Mutations in a nanobody designed against a helix-turn-helix DNA binding domain protein

A loop tyrosine is the only aromatic residue at the site examined here on a helix-turn-helix DNA binding domain protein. The site also takes in a strand, further loops and a helical surface carrying both charged and nonpolar side chains. The binder is a nanobody, and its structures and binding outcomes are all computer predictions, with none measured by experiment.

Target sequence: MTTATEPKDHGVFVKTTESKRGRWLSPNGLNGLRIHALRYTEADAHRVAKSIIDDPRNRQVRGAEARPLR

Starting nanobody: QVQLVESGGGLVQAGGSLTLSCVASGRTLSVNSEGWFRQAPGKEREFVAAISLIDGSTNYADSVKGRFTISRDDAKNTVYLQMNSLKPEETAVYYCAASHGVEPPTRAEDYNYWGQGTQVTVSS

Computed backbone of the complex, before any changes:
């Protein structure tokens, strides 16, 4: 009955003190190229973005948000 | 970049208990789950347990349900595996692993970072 078919069509876009434009959360850190972004469902991307913002150890982070990858 | 260091392995008699620890260092923004795998000599690495660092949800291999408990202490960047009622066939090297997935994966190929392993030996 239940299927896990939600599309993984969102990434997490992170702005830092050294990158005003922001970059994509990627396997080895932040990358400017969308093609390298880790892919999440929309709901998971929001949860990951919130986790990044809420962690005080992420001192360089100024913002993080879920964004569509289309 | 992320380093995982296991500890707590050793020799224990069958029916005994042992707690493994996995300390993460060199933090990356993209780790969202941590898990434990084990590998006995001549066998493939096998899933044991995993926990989401986002919401605390867990997955366990059927062979360990009710006897093993995975937990975490975010302040110490540490994940624990409490192993009770140990059996001789659970003798193996136990590995900590970390993944980008929010839902804790159960397949080794879905884990991106691995520790060096800690030996657990369960004697009769």
């Amino acid at each position: 009955m239940t299927t896990a078919t939600e599309p993984k069509d969102h990434g997490v876009f992170v702005k830092t003190t050294e990158s005003k434009r922001g970059r994509w959360l990627s396997p080895n850190g932040l990358n400017g190229l969308r093609i390298h972004a880790l892919r999440y469902t929309e709901a998971d991307a929001h949860r990951v973005a919130k986790s990044i913002i809420d962690d005080p150890r992420n001192r360089q982070v100024r913002g993080a948000e879920a964004r569509p990858l289309r | 970049q992320v380093q995982l260091v296991e500890s707590g392995g050793g020799l224990v008699q069958a029916g005994g208990s042992l707690t493994l620890s996995c300390v993460a260092s060199g933090r990356t923004l993209s780790v969202n789950s941590e898990g434990w795998f084990r590998q006995a000599p001549g066998k493939e690495r096998e899933f044991v347990a995993a926990i989401s660092l986002i919401d605390g949800s867990t997955n366990y291999a059927d062979s360990v349900k009710g006897r093993f408990t995975i937990s975490r202490d975010d302040a110490k960047n540490t994940v624990y595996l409490q192993m009770n009622s140990l059996k001789p066939e659970e003798t193996a090297v136990y590995y900590c692993a970390a993944s980008h997935g929010v839902e804790p994966p159960t397949r080794a190929e879905d884990y991106n970072y691995w520790g060096q392993g800690t030996q657990v030996t369960v004697s009769s």

Residues are numbered sequentially along each chain, without an antibody numbering scheme. In the starting model, the binder's CDR1 lies against target L25, Y40, I52, R57 and N58, CDR2 meets R47, and CDR3 reaches P27, L38, Y40 and D44. Framework N77 hydrogen-bonds to target R57. Each variant is built on and compared with the template, the best design up to that point.

The first variant changes S to G at position 30 in CDR1 and I to R at position 54 in CDR2. The serine rests on target L25, and the isoleucine on target R47. The modelled interface deteriorates, and the template stands. G30 only grazes target L25 and I52, R54 lies against S51, and binder D55 loses its salt bridge to R47. A positive charge near R47 and a more flexible CDR1 are both plausible costs, which this pair cannot separate.

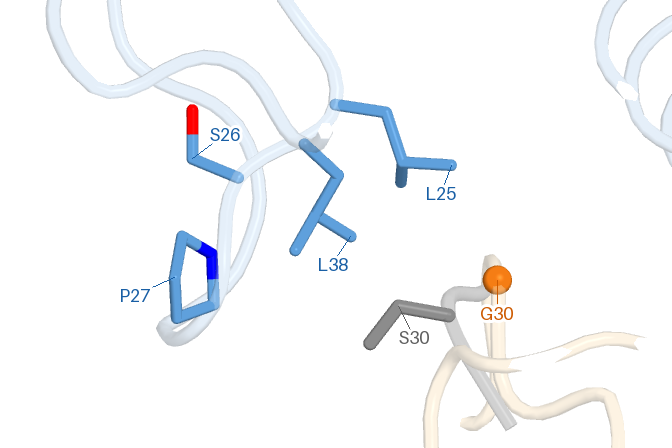
S to G at binder position 30 beside target L25, S26, P27 and L38, with the old side chain in gray, the new residue in orange and the target in blue. The close-ups each come from a single predicted structure, whose polar contacts are dashed; the description keeps to bonds found in a majority of the models.

The next mutation is R to P at position 27 in CDR1. The arginine hydrogen-bonds to target N58 and lies against R57, bringing like charges together. The modelled interface improves, and this variant becomes the template. The proline sits against target N28, while binder V102 loses contact with Y40. Relief of charge repulsion probably outweighs the lost hydrogen bond.

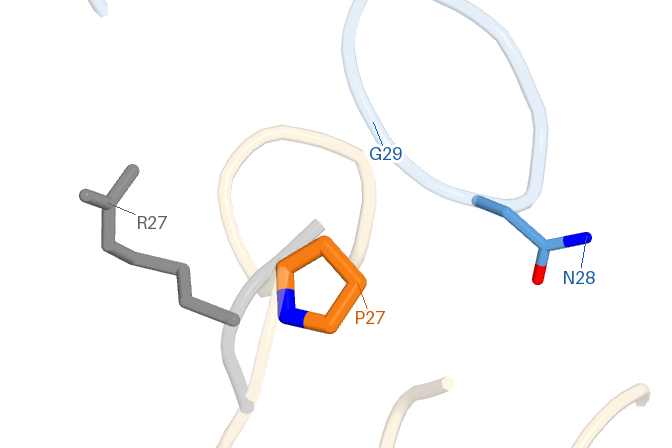
R to P at position 27 near target N28 and G29, with the old binder overlaid on the new pose.

L to F at position 29 in CDR1 is paired with Y to K at position 113 in CDR3. In the template, the leucine contacts target L30 and I52, and the tyrosine hydrogen-bonds to the backbone of target P27. Together the mutations make the modelled interface deteriorate, and neither is kept. F29 spreads over target L25, L30, I52, N58 and V61, whereas K113 finds no stable partner. Binder V102 regains Y40, but the binder's proline leaves N28. The ring may fit poorly despite its wider reach, or the lysine may be responsible.

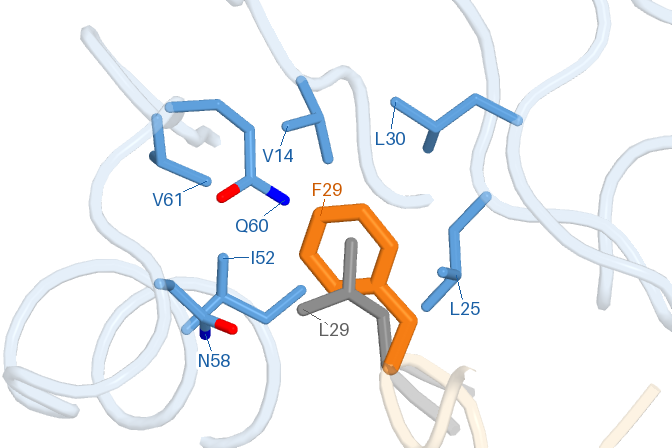
L to F at position 29 among target V14, L25, L30, I52, N58, Q60 and V61.

Another variant combines P to I at position 27, which touches target N28, with V to Y at position 102 in CDR3, which touches target D44. The modelled interface deteriorates sharply, and the template is retained. The complex has no reliably predicted arrangement, so no new contacts can be assigned. Crowding by the tyrosine is conceivable, but the cause is unresolved.

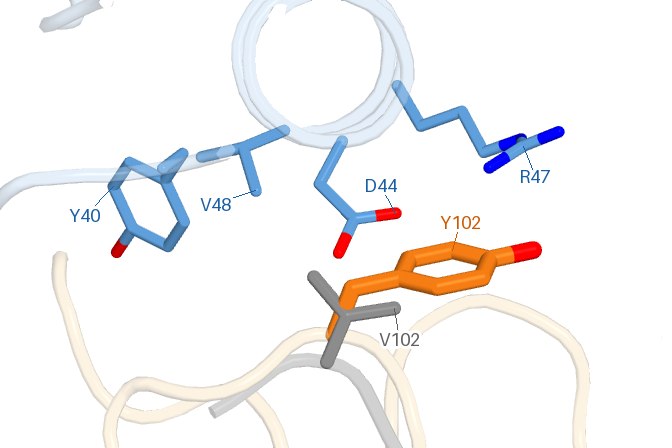
V to Y at position 102, with target Y40, D44, R47 and V48.

I to V at position 54 is tested with Y to L at position 113. The isoleucine now only brushes target R47, V48 and S51, and the tyrosine holds its hydrogen bond to the target P27 backbone. The modelled interface is essentially unchanged, so the template stays. V54 settles against R47 and S51, L113 has no persistent contact, and binder P27 loses N28. The tyrosine's hydrogen bond appears dispensable, unless the valine offsets its loss.

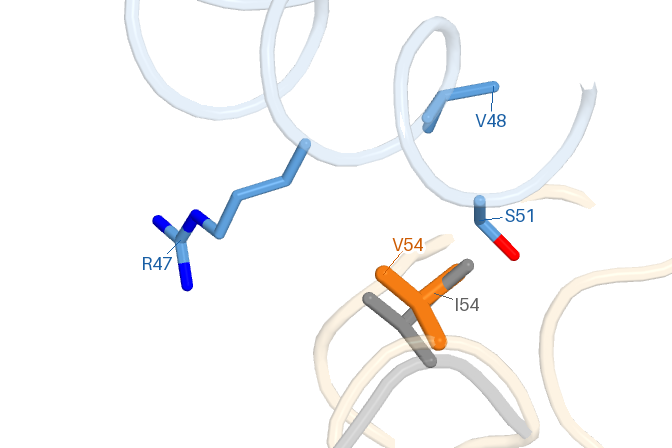
I to V at position 54 beside target R47, V48 and S51.

L to F at position 29 returns, this time with N to D at position 32 in CDR1. The leucine lies on target L30 and I52, and the asparagine hydrogen-bonds to target Y40. A large deterioration of the modelled interface follows, and both mutations are dropped. F29 meets target L25, L30 and N58 but not I52, and D32 keeps the bond to Y40. Although binder V102 gains contact with Y40, binder H100 loses its backbone hydrogen bond to that residue and S30 leaves L25. A negative charge near the nonpolar V48 and the acidic D44 of the target may add to any cost of the larger ring.

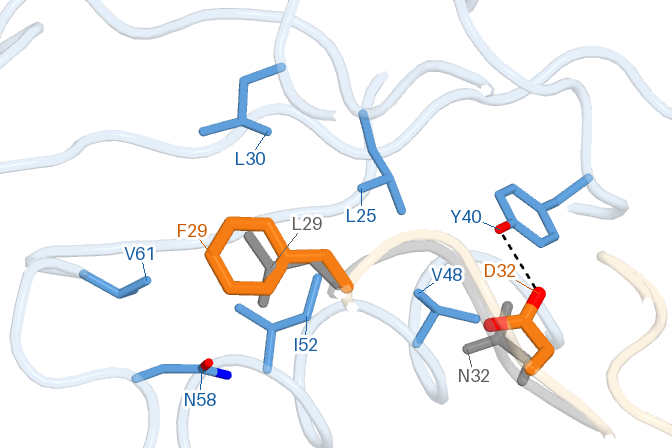
L to F at position 29 and N to D at position 32, with target L25, L30, Y40, V48, I52, N58 and V61.

The following variant carries N to M at position 32 and G to Q at position 101 in CDR3. The asparagine is bonded to target Y40, while the glycine has no lasting target contact. Here the modelled interface improves, and both mutations enter the template. M32 lies against target V48, binder V102 recovers Y40, and Q101 stays clear of the target. Nonpolar packing on the helix is a likely benefit, but the glutamine could also help by shaping CDR3, so neither can be credited alone.

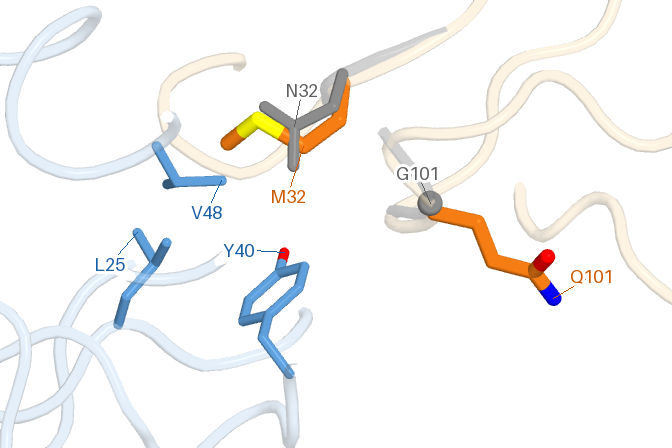
N to M at position 32 and G to Q at position 101, with target L25, Y40 and V48.

P to R at position 27 restores the starting residue, alongside M to P at position 32. The template's proline is only loosely in touch with target N28, and its methionine covers V48. The modelled interface deteriorates markedly, leaving the template in place. R27 just reaches N28, P32 grazes Y40 with no packing on V48, and binder L29 loses target L25. Arginine has already fared worse than proline at position 27, and a proline at position 32 may further distort the loop.

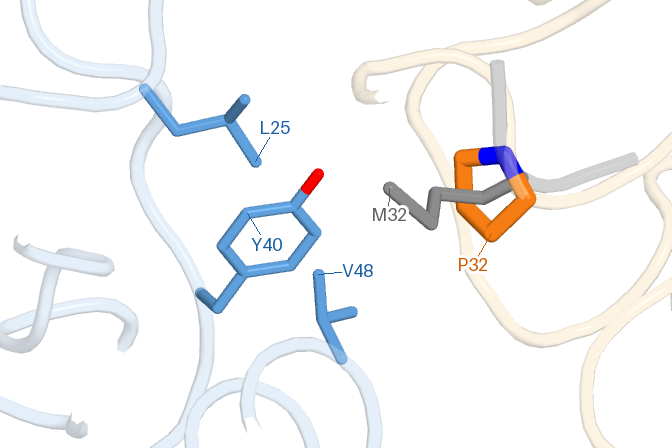
M to P at position 32 near target L25, Y40 and V48.

S to L at position 30 is made alone. In this template, the serine rests on target L25 and hydrogen-bonds to the backbone of target S26 and P27. The result is a steep deterioration of the modelled interface, and the serine is kept. The binder shifts, with its new leucine against target L25, L30 and I52, while binder L29 loses target L30 and I52. Binder H100 gains a hydrogen bond to the target P27 backbone. The new leucine seems to displace its neighbor from the nonpolar patch, and it has no hydroxyl to replace the serine's bonds.

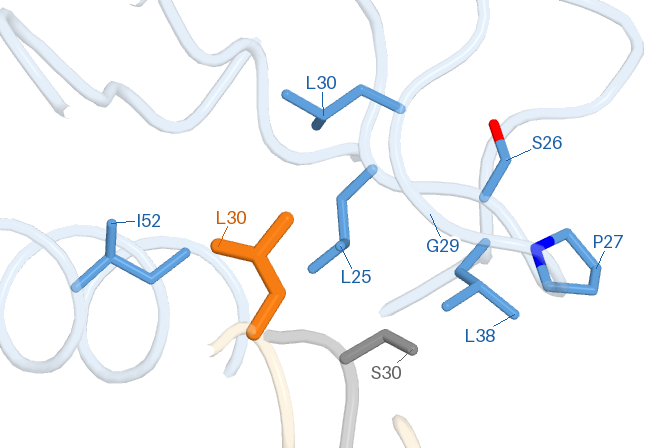
S to L at position 30 among target L25, S26, P27, G29, L30, L38 and I52.

Another single mutation is L to K at position 29, where the leucine nestles against target L25, L30 and I52. The modelled interface deteriorates severely, and the lysine is not adopted. K29 contacts only target N58, and binder S30 loses its hydrogen bond to the S26 backbone. A charged side chain apparently cannot settle on this nonpolar patch, and its departure seems to disturb the adjacent serine.

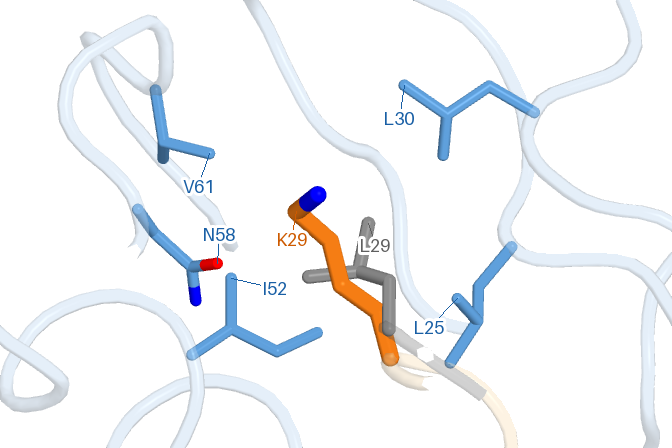
L to K at position 29, with target L25, L30, I52, N58 and V61.

P to Y at position 27 replaces the proline that lightly touches target N28. The modelled interface holds about level, and proline remains in the template. Y27 lies along target N28 and G29, but binder L29 loses target L30 and binder S30 loses its bond to the S26 backbone. These changes may cancel. The tolerance of so different a residue suggests that the earlier gain owes more to removing arginine than to proline's rigidity.

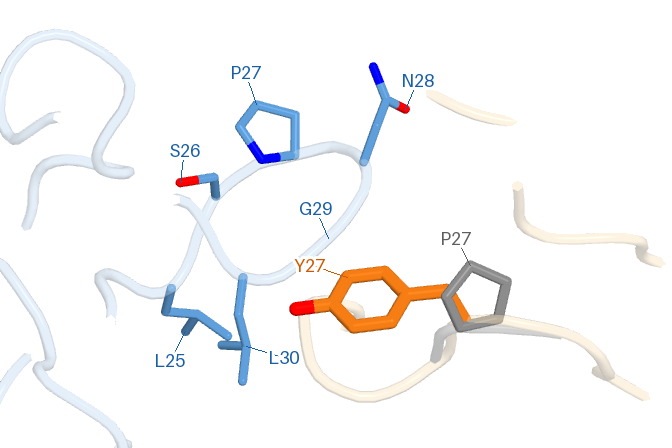
P to Y at position 27 beside target L25, S26, P27, N28, G29 and L30.

L to N at position 29 is combined with M to I at position 32. The leucine contacts target L25, L30 and I52, and the methionine contacts target V48. With this pair the modelled interface deteriorates greatly, and the template is unaltered. N29 touches I52 and hydrogen-bonds to target N58, I32 still meets V48, and binder S30 loses its bond to the S26 backbone. Lost nonpolar packing at position 29 is the likelier cause, although the branched isoleucine may contribute.

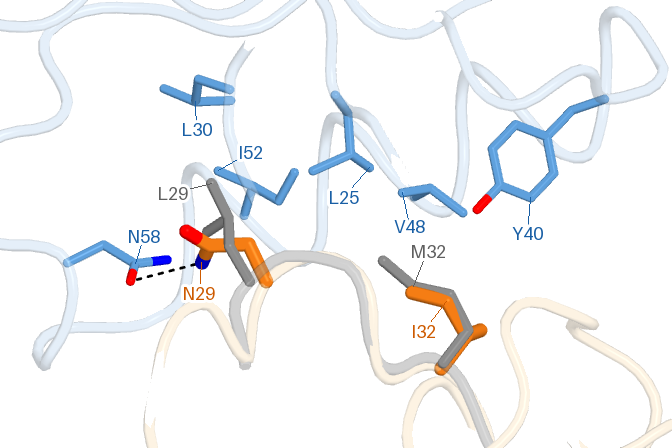
L to N at position 29 and M to I at position 32, with target L25, L30, Y40, V48, I52 and N58.

L to N at position 29 is also paired with Y to F at position 113. This replaces the same leucine on target L25, L30 and I52 and removes the hydroxyl from the tyrosine bonded to the target P27 backbone. Again the modelled interface deteriorates sharply, and neither mutation is carried forward. The binder moves, N29 retains only a hydrogen bond to target N58, F113 skims target P27, and binder S30 loses its bond to S26. Since an earlier variant tolerates loss of the tyrosine, the asparagine is the more probable cause.

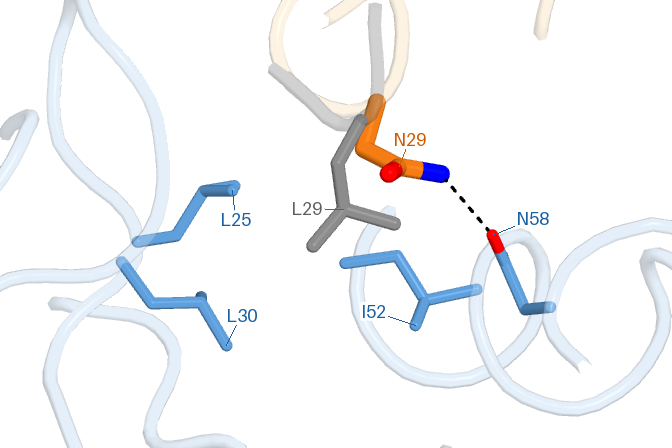
L to N at position 29 near target L25, L30, I52 and N58.

I to M at position 54 is made together with V to A at position 102. The isoleucine lies on target R47, and the valine on target Y40 and D44. The modelled interface deteriorates, so both template residues stay. M54 extends across R47, V48 and S51, while A102 keeps D44 but loses Y40. The shortened side chain may leave a gap at the tyrosine, or the methionine may be too long and flexible for its place.

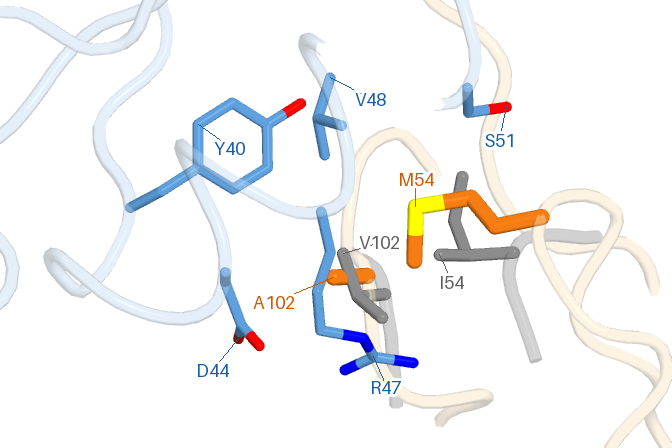
I to M at position 54 and V to A at position 102, with target Y40, D44, R47, V48 and S51.

S to R at position 30 replaces the serine that sits on target L25 and bonds to the S26 and P27 backbone. The modelled interface undergoes a large deterioration, and the mutation is discarded. R30 stretches over target L25, P27, N28 and G29, keeping a hydrogen bond to P27 but not to S26, and binder M32 gains contact with Y40. As with leucine here, broader contact does not help, which suggests that the position needs a small hydrogen-bonding side chain.

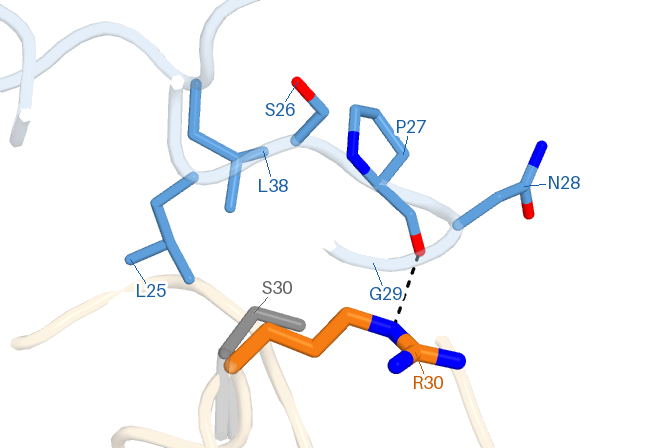
S to R at position 30 beside target L25, S26, P27, N28, G29 and L38.

Two adjacent CDR2 mutations are I to P at position 54 and D to T at position 55. The isoleucine lies against target R47, which the aspartate now only brushes, with no salt bridge. The modelled interface improves, and this variant becomes the template. P54 contacts R47 and S51, and T55 remains marginal to R47. In the framework, N77 comes to rest on target R57, and R72 approaches that same residue despite their like charges. Proline may steady the loop against the helix, and the aspartate may have had little left to offer, but their effects are not separated.

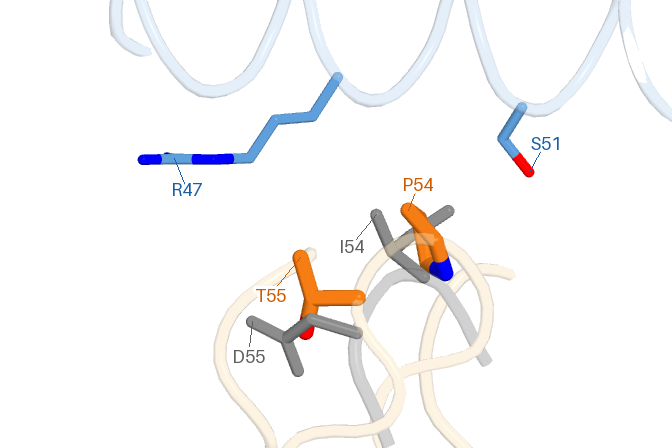
I to P at position 54 and D to T at position 55, beside target R47 and S51.

This last variant is the best design overall, with a confidently modelled interface that is greatly improved over the start. It carries R to P at position 27, N to M at position 32, I to P at position 54, D to T at position 55 and G to Q at position 101.

Final nanobody: QVQLVESGGGLVQAGGSLTLSCVASGPTLSVMSEGWFRQAPGKEREFVAAISLPTGSTNYADSVKGRFTISRDDAKNTVYLQMNSLKPEETAVYYCAASHQVEPPTRAEDYNYWGQGTQVTVSS

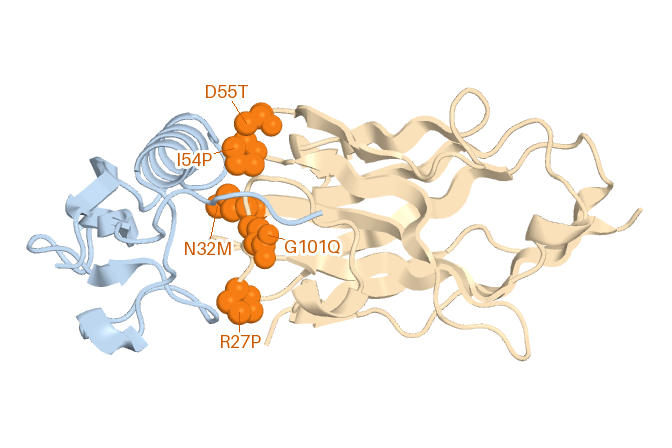
The whole final complex, with the target in pale blue, the binder in pale orange and the side chains that differ from the start as orange spheres.

Against this target, the predictions favor an interface centered on CDR1. Binder position 29 is best served by leucine on the nonpolar patch of target L25, L30 and I52, and position 30 by a small serine that bonds to the target S26 and P27 backbone. Position 27 does comparably with the uncharged proline or tyrosine. With support only from paired mutations, the predictions also favor methionine at position 32 against target V48, a compact proline at position 54 against R47 and S51, and valine at position 102 against Y40 and D44. Binder H100, never mutated, contacts target P27 and L38 and bonds to Y40, whereas the hydrogen bond from binder Y113 appears less important. The models disfavor arginine at position 27, polar or charged residues at position 29 and bulky residues at position 30. Phenylalanine at position 29 and aspartate or proline at position 32 are also suspect, though each appears only in combination. A larger side chain that touches more of this target is not, for that reason alone, predicted to bind better.